The target, a DUF600 domain-containing protein from Alteromonadales: MTTNSQIPQQLGQYLYQQINGDWSKAMLVIDCQHDEVITCQAFYEKEADETQHPIAVSDHIIDLFKTLFDSAIQNQPENWQRAIFNLTRQGNFSIAFDKENNDENQ

The starting design, a 70-residue minibinder: DSYIEATFNLYPDPDNPGLYRYRLEVYDYEDDLPVTFFTTGTKTMENAYSDFYDLLLKGLKELKKLKKKQ

Backbone model:
């Protein structure tokens, strides 16, 4: 069973495990509305270009990322609807939170 | 639009192979407010990633306090 403090490592490790070949960065994006996951997608970029390549996202990874998202928004007055986890090949990472944009029509 | 980004950088410690130092910045782009944390010593990679989760939540709380005082 994963403790919440292990979530960032597990998300990063999943992305590393799913990508074969040369890559520069990977991303995992979750969109939520009314406490429901609407979409969860992952991509990587190759070092030679910026074309995004899809990565399969398991239900376990969706649950982990949703848990991280819920923990983060508990302490915020804003109604964030999206989180973006970015990982570089070197192991540096970031997580961004923002409000819904209109590209999520339904 | 409200927008916050937490950025985590790991630096191998040259004096302690297999250990790291880190810097975490939680930044609110709407109000241009940073909260920065860094290790006071060296950490395994596992412990540094564990610190990130706890410090992310702490940084978000600190940002909330700073925004109330504006």
């Amino acid at each position: 069973m994963t403790t919440n403090s292990q979530i960032p490592q597990q998300l990063g490790q999943y992305l590393y495990q799913q990508i074969n070949g040369d890559w520069s960065k990977a991303m995992l994006v979750i969109d939520c509305q009314h406490d429901e996951v609407i979409t969860c997608q992952a991509f990587y970029e190759k070092e030679a270009d910026e074309t995004q390549h899809p990565i399969a996202v398991s239900d376990h990874i969706i649950d982990l990322f949703k848990t991280l998202f819920d923990s983060a928004i508990q302490n915020q007055p804003e109604n964030w609807q999206r989180a973006i986890f970015n990982l570089t090949r070197q192991g540096n990472f970031s997580i961004a939170f923002d409000k819904e944009n209109n590209d999520e029509n339904q | 639009d409200s927008y916050i980004e937490a950025t985590f950088n790991l630096y191998p410690d040259p004096d302690n192979p297999g250990l790291y130092r880190y810097r975490l910045e939680v930044y609110d782009y709407e109000d241009d407010l940073p909260v920065t944390f860094f290790t006071t010593g060296t950490k395994t990679m596992e412990n540094a990633y564990s610190d990130f989760y706890d410090l992310l939540l702490k940084g978000l709380k600190e940002l909330k306090k700073l925004k109330k005082k504006q």

The site had two parts. The binder's first strand paired with a target strand, with I4, A6 and F8 making backbone hydrogen bonds to target F97, I95 and F93. Alongside it, the binder's helix laid Y49, F52, Y53, L57 and L60 across a surface formed by target F93 and I95 and by helical target residues including P8, L68, S71 and A72. All structures here were computed, and each mutation's effect was inferred from a model's assessment of the interface rather than measured. Residues belong to the binder unless marked as the target's, and each mutant was built on and compared with the incumbent, the best design up to that point.

The first mutant, F8K, was predicted to weaken binding greatly. Lysine kept both the backbone hydrogen bond and the packing that phenylalanine had made with target F93, although S50 lost its hydrogen bond to target S5. With the strand pairing intact, the likely cost was placing a charge against a hydrophobic ring.

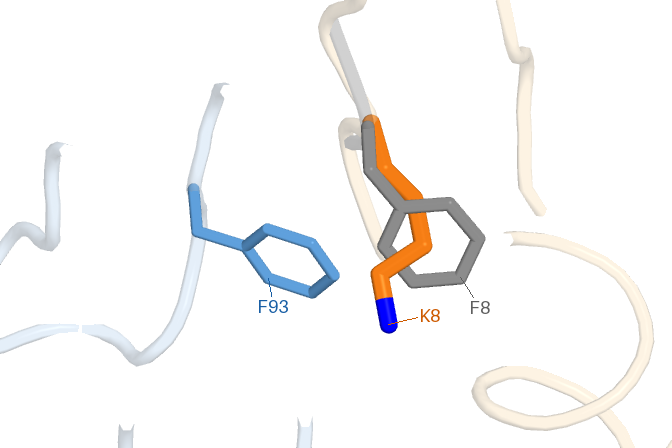
F8K beside target F93, with the old side chain in gray, the new one in orange and the target in blue. In every panel, a dashed line is a polar contact in that particular model; the description keeps to bonds found in a majority of the models.

T7E+N9Y+K61H was computed to be strongly unfavorable. E7 rested against target S94, which threonine had only grazed, and Y9 stayed as marginal to target N92 as asparagine had been. H61 gave up the lysine's contact with target N75. Packing also disappeared between E5 and target S94, F52 and target I95, and L60 and target Q76, suggesting a general loosening that could not be assigned to one mutation.

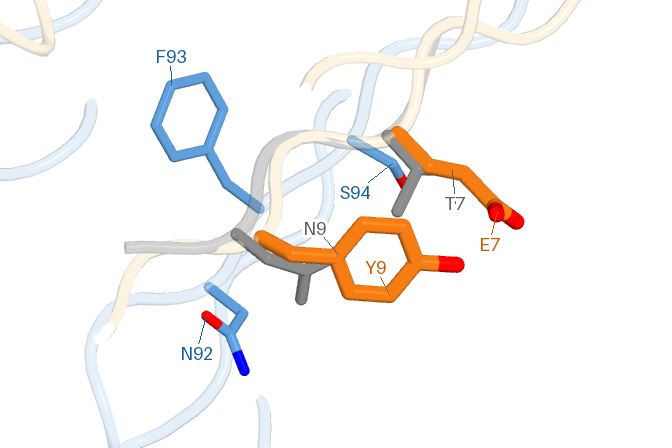
T7E and N9Y with target N92, F93 and S94.

F8L was predicted to strengthen binding, and it became the incumbent. Leucine met target F93 as phenylalanine had, through both backbone and side chain. The gains lay nearby, where T7 settled against target S94, and L10 and M45 against target G91. A smaller side chain that was still hydrophobic may have let this end of the interface close more snugly.

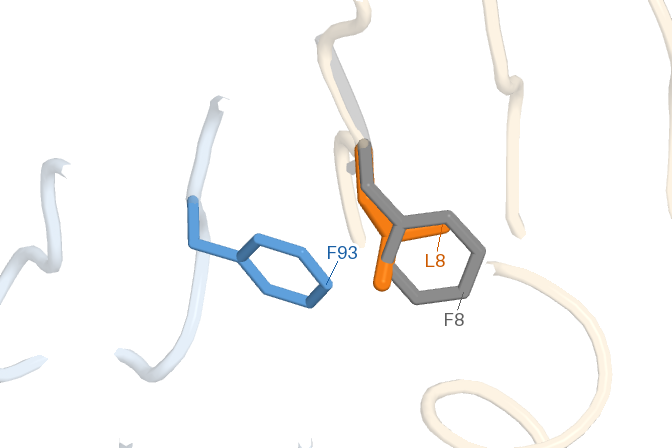
F8L next to target F93.

At the same position, L8S was expected to hurt badly. Serine still paired with and touched target F93, but E5 stopped packing against target S94 and S50 lost its hydrogen bond to target S5. Taken with the lysine result, this suggested that the target's ring needed a substantial nonpolar partner, which a short polar side chain could not supply.

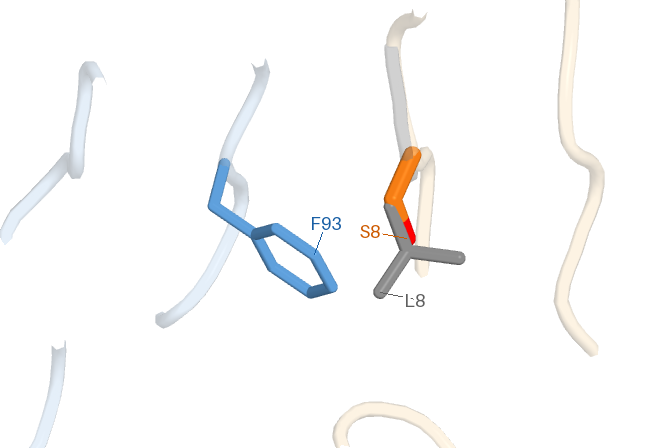
L8S next to target F93.

T7S left predicted binding essentially unchanged and was not kept. Without the threonine's methyl group, the residue went from packing against target S94 to merely brushing it and target F93. That contact apparently contributed little.

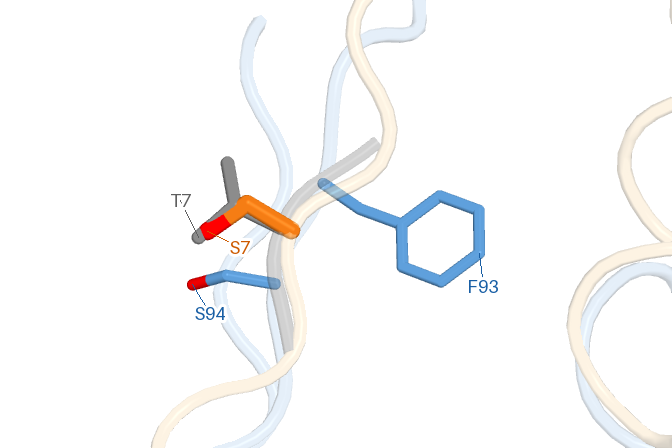
T7S with target F93 and S94.

The pair S2Y+Y53Q was expected to reduce affinity. Y2 found packing on target I84 and A96, where serine had only skimmed target F97 and D98. Q53 exchanged the tyrosine's hydrogen bonds to target N4 and S71 for bonds to the backbone of target N4 and I7, and no longer packed against the first two. The salt bridge from K67 to target E78 also went, as did Y49's contact with target P8. Losing the broad ring at 53 was a plausible cause, though the two mutations were not separated.

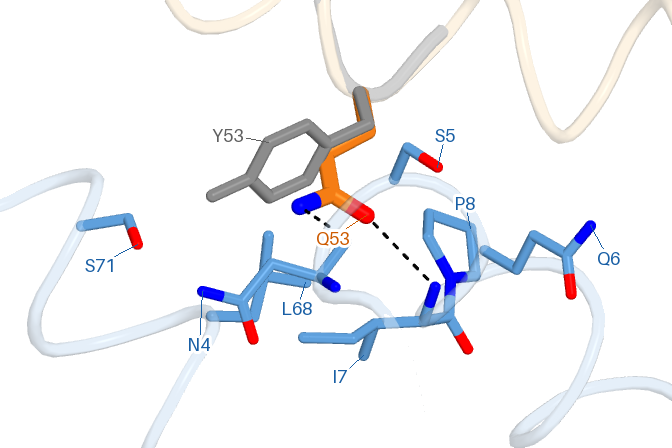
Y53Q among target N4, S5, Q6, I7, P8, L68 and S71.

D1S+E46K+L56F was computed to be favorable, and all three mutations joined F8L in the incumbent. Position 1 had no stable contact before or after, and K46 lay against target Q9 as the glutamate had. F56 kept the leucine's contact with target F97 and also reached target A72, while L60 gained target N75 and Y53 lost target L68. A larger ring bridging the target's strand and helix was the most visible explanation, but the two charge changes could have contributed.

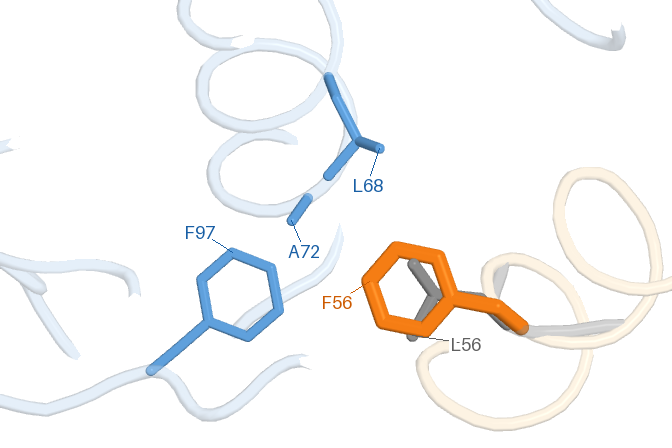
L56F with target L68, A72 and F97.

With F52V+L57R, binding was predicted to weaken. F52 had spanned target P8, F93 and I95, whereas valine reached only target F93. R57 made just glancing contact with target S71, where leucine had packed, and both L60 and K61 came away from target N75. Y53 gained packing on target L68 and S71, which apparently did not make up for the lost hydrophobic bulk.

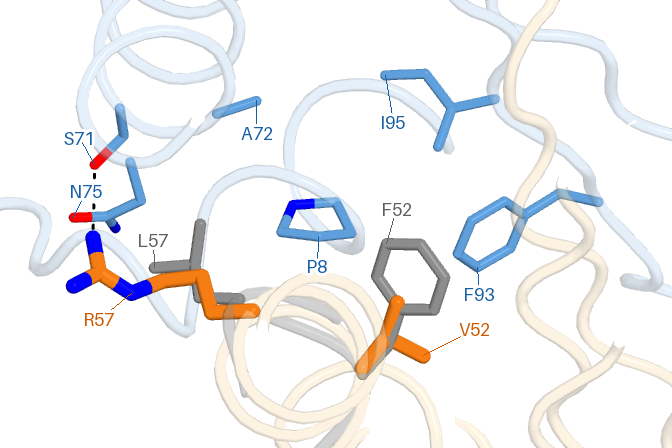
F52V and L57R with target P8, S71, A72, N75, F93 and I95.

L8Y+L10N+F56L was expected to reduce affinity sharply. Y8 retained the contacts with target F93 and added target G91, while N10 traded the leucine's packing on that glycine for another hydrogen bond to target N92. Returning to leucine at 56 surrendered target A72. The new polar groups may not have repaid the cost of shedding water, although the smaller residue at 56 could also have been responsible.

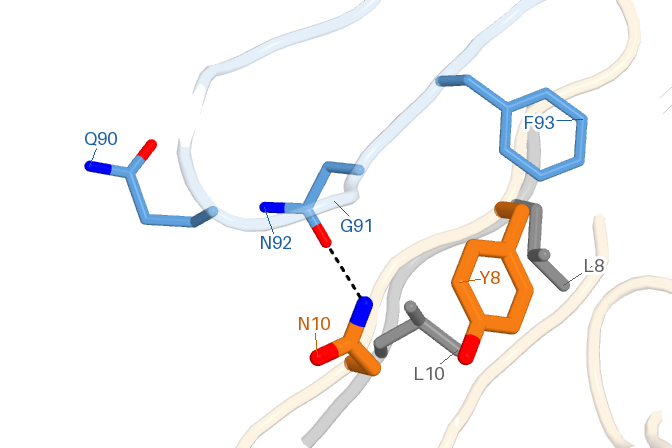
L8Y and L10N along target Q90, G91, N92 and F93.

A6L+L60Y came out as highly unfavorable in the computation. L6 preserved the backbone bond to target I95 and added packing on target F97. Y60 left the leucine's partners, target A72 and N75, to lie against and hydrogen bond with target Q76, and K61 lost target N75 as well. Both mutations added bulk, so crowding was a reasonable guess at either position.

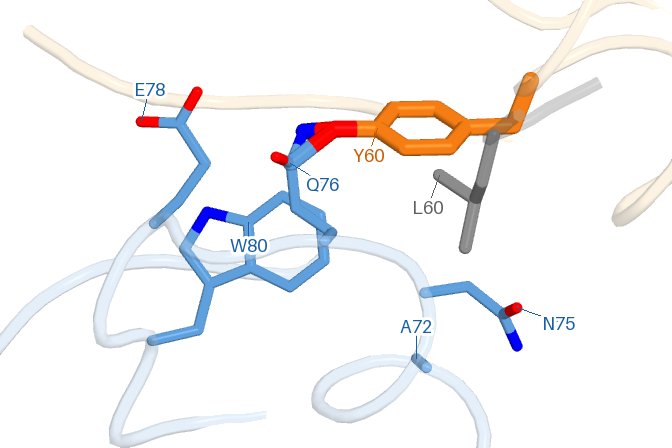
L60Y with target A72, N75, Q76, E78 and W80.

L10V+F56K+K69H was predicted to weaken binding severely. The complex could not be modelled reliably, so there were no new contacts to interpret. In the incumbent, L10 had engaged target G91 and N92, F56 had rested on target A72 and F97, and K69 had made no lasting contact. A lysine in the nonpolar space around 56 was the chief suspect, on chemical grounds alone.

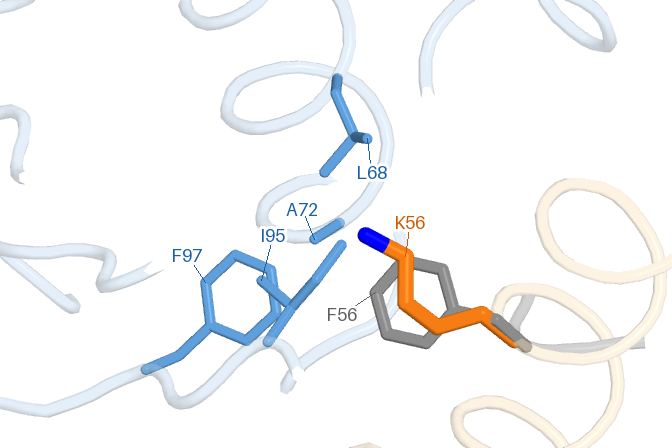
F56K laid onto the incumbent's pose, with target L68, A72, I95 and F97.

Y49F+Y53F was expected to hurt a great deal. Both rings remained on the target, F49 against target Q9 and F93, and F53 against target N4, S5, P8 and L68. Without the hydroxyls, however, position 49 lost its hydrogen bond to the backbone of target G91, and position 53 its bonds to target N4 and S71. Position 49 also slipped off target P8. At least one of the hydroxyls therefore seemed important.

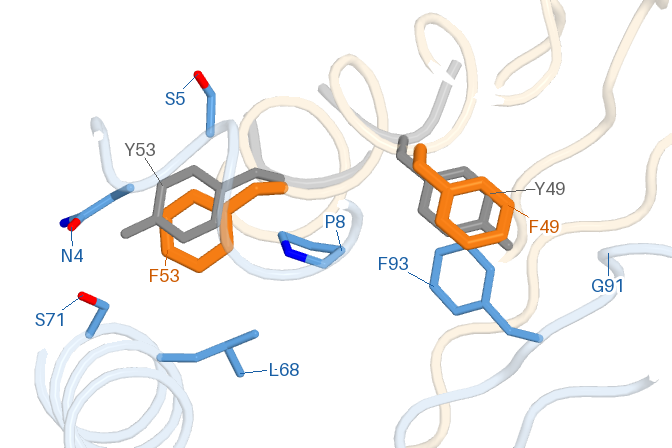
Y49F and Y53F with target N4, S5, P8, L68, S71, G91 and F93.

Y49N+Y53F was computed to be very unfavorable, and it yielded no trustworthy binding pose. Asparagine can form hydrogen bonds, but it was probably too short to replace a tyrosine that had covered target P8, Q9 and F93 while reaching target G91. The missing hydroxyl at 53 may have compounded the loss.

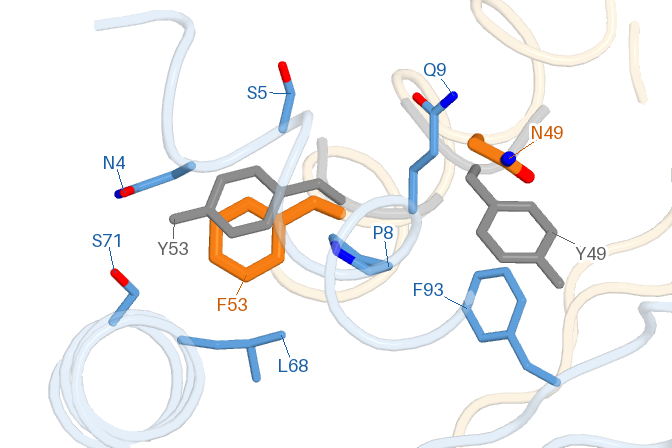
Y49N and Y53F with target N4, S5, P8, Q9, L68, S71 and F93.

On its own, Y49F was predicted to weaken binding greatly. Phenylalanine kept the packing on target P8, Q9 and F93 and even extended it to target L87 and G91, but the hydrogen bond to the glycine's backbone was gone. This isolated the Y49 hydroxyl, which presumably satisfied a backbone polar group at the edge of the hydrophobic patch. Whether the Y53 hydroxyl mattered independently remained open.

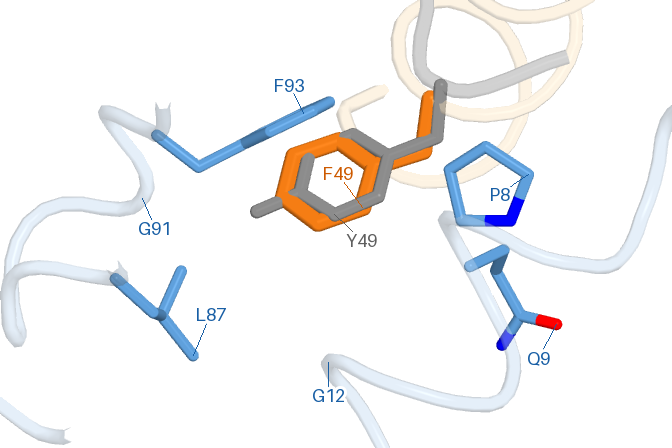
Y49F among target P8, Q9, G12, L87, G91 and F93.

M45L+L60M was expected to reduce affinity. M45 had touched target G91, but the shorter, branched leucine found no stable partner. M60 kept target A72 and exchanged target N75 for target Q76 and W80, while F56 picked up target L68. Lost reach at 45 or added flexibility at 60 might have been the cost, but the contacts did not settle it.

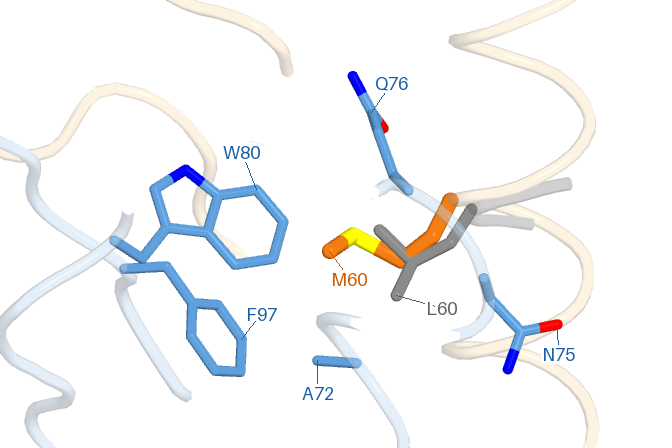
L60M with target A72, N75, Q76, W80 and F97.

L8F+D54P was expected to enhance affinity, and this mutant became the incumbent. F8 made the same kinds of contact with target F93 as leucine, and P54, like the aspartate, hardly reached target S5. Its neighbor Y53 shifted its packing from target P8 to target L68 and S71, while M45 lost target G91 and K61 lost target N75. Proline tends to distort a helix and may have repositioned Y53. Since leucine had earlier outperformed phenylalanine at 8, either the proline supplied the gain or the preference at 8 depended on its surroundings.

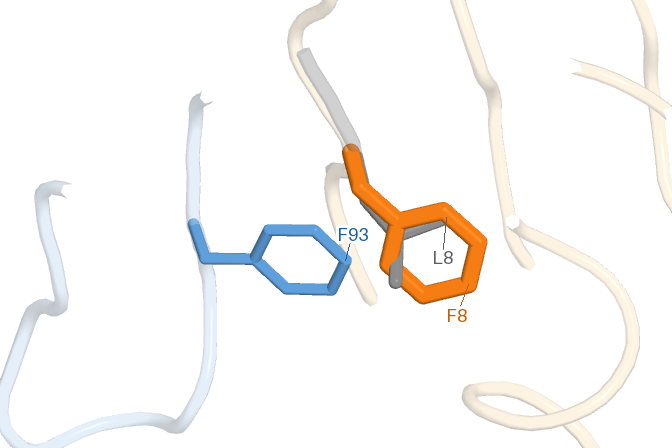
L8F next to target F93.

F8Y+Y49R was computed to be strongly unfavorable. Y8 held the same contacts with target F93, but R49 only skirted target S5, Q9 and G91, replacing neither the tyrosine's packing nor its hydrogen bond. L10 also left target G91, and Y53 lost its bond to target N4. This fitted the earlier sensitivity of position 49, although a hydroxyl at 8 may have carried its own penalty.

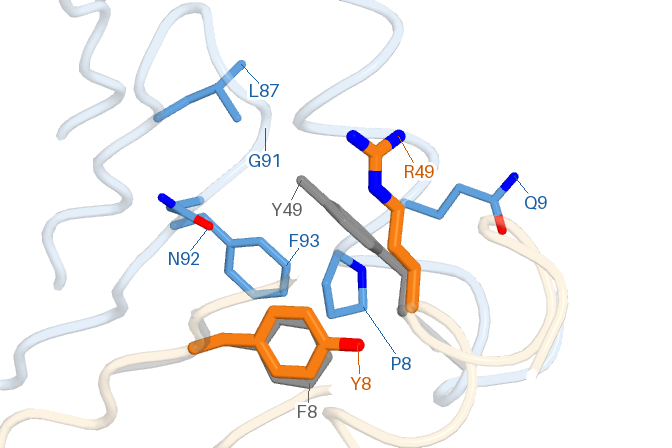
Y49R and F8Y with target P8, Q9, L87, G91, N92 and F93.

The best design overall was the one produced by L8F+D54P. With position 8 back to phenylalanine, it differed from the start by D1S+E46K+D54P+L56F. It was predicted to bind far more strongly than the starting design, through a confidently modelled interface.

Its sequence: SSYIEATFNLYPDPDNPGLYRYRLEVYDYEDDLPVTFFTTGTKTMKNAYSDFYPLFLKGLKELKKLKKKQ

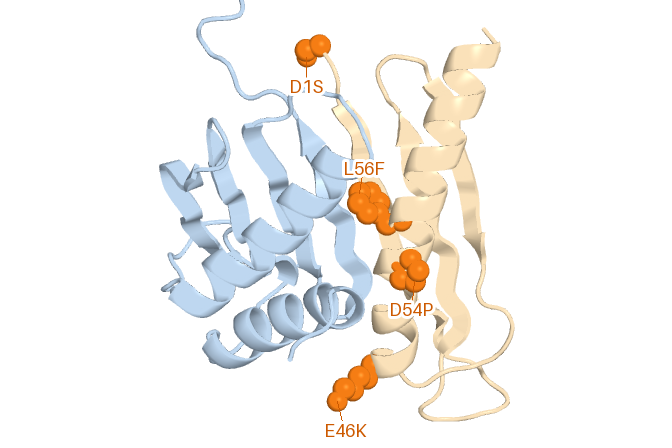
The final complex, with the target in pale blue, the binder in pale orange and the side chains that differ from the start as orange spheres.

For this target, the predictions favored a strand paired through positions 4, 6 and 8 with target F97, I95 and F93, with phenylalanine or leucine at 8, beside a helix presenting an aromatic face. The clearest requirement was tyrosine at 49, its ring on target P8, Q9 and F93 and its hydroxyl bonded to the backbone of target G91. With less certainty, because the evidence came from combined mutations, they favored phenylalanine at 52 and 56 to cover the hydrophobic surface, tyrosine at 53 to bond with target N4 and S71, and leucine at 10, 57 and 60. Position 7 accepted threonine or serine, and proline at 54 suited this particular helix without establishing a general rule. The predictions argued against lysine or serine at 8 and against losing the hydroxyl at 49, and more tentatively against a charge at 56, a small residue at 52, or extra bulk at 6 and 60.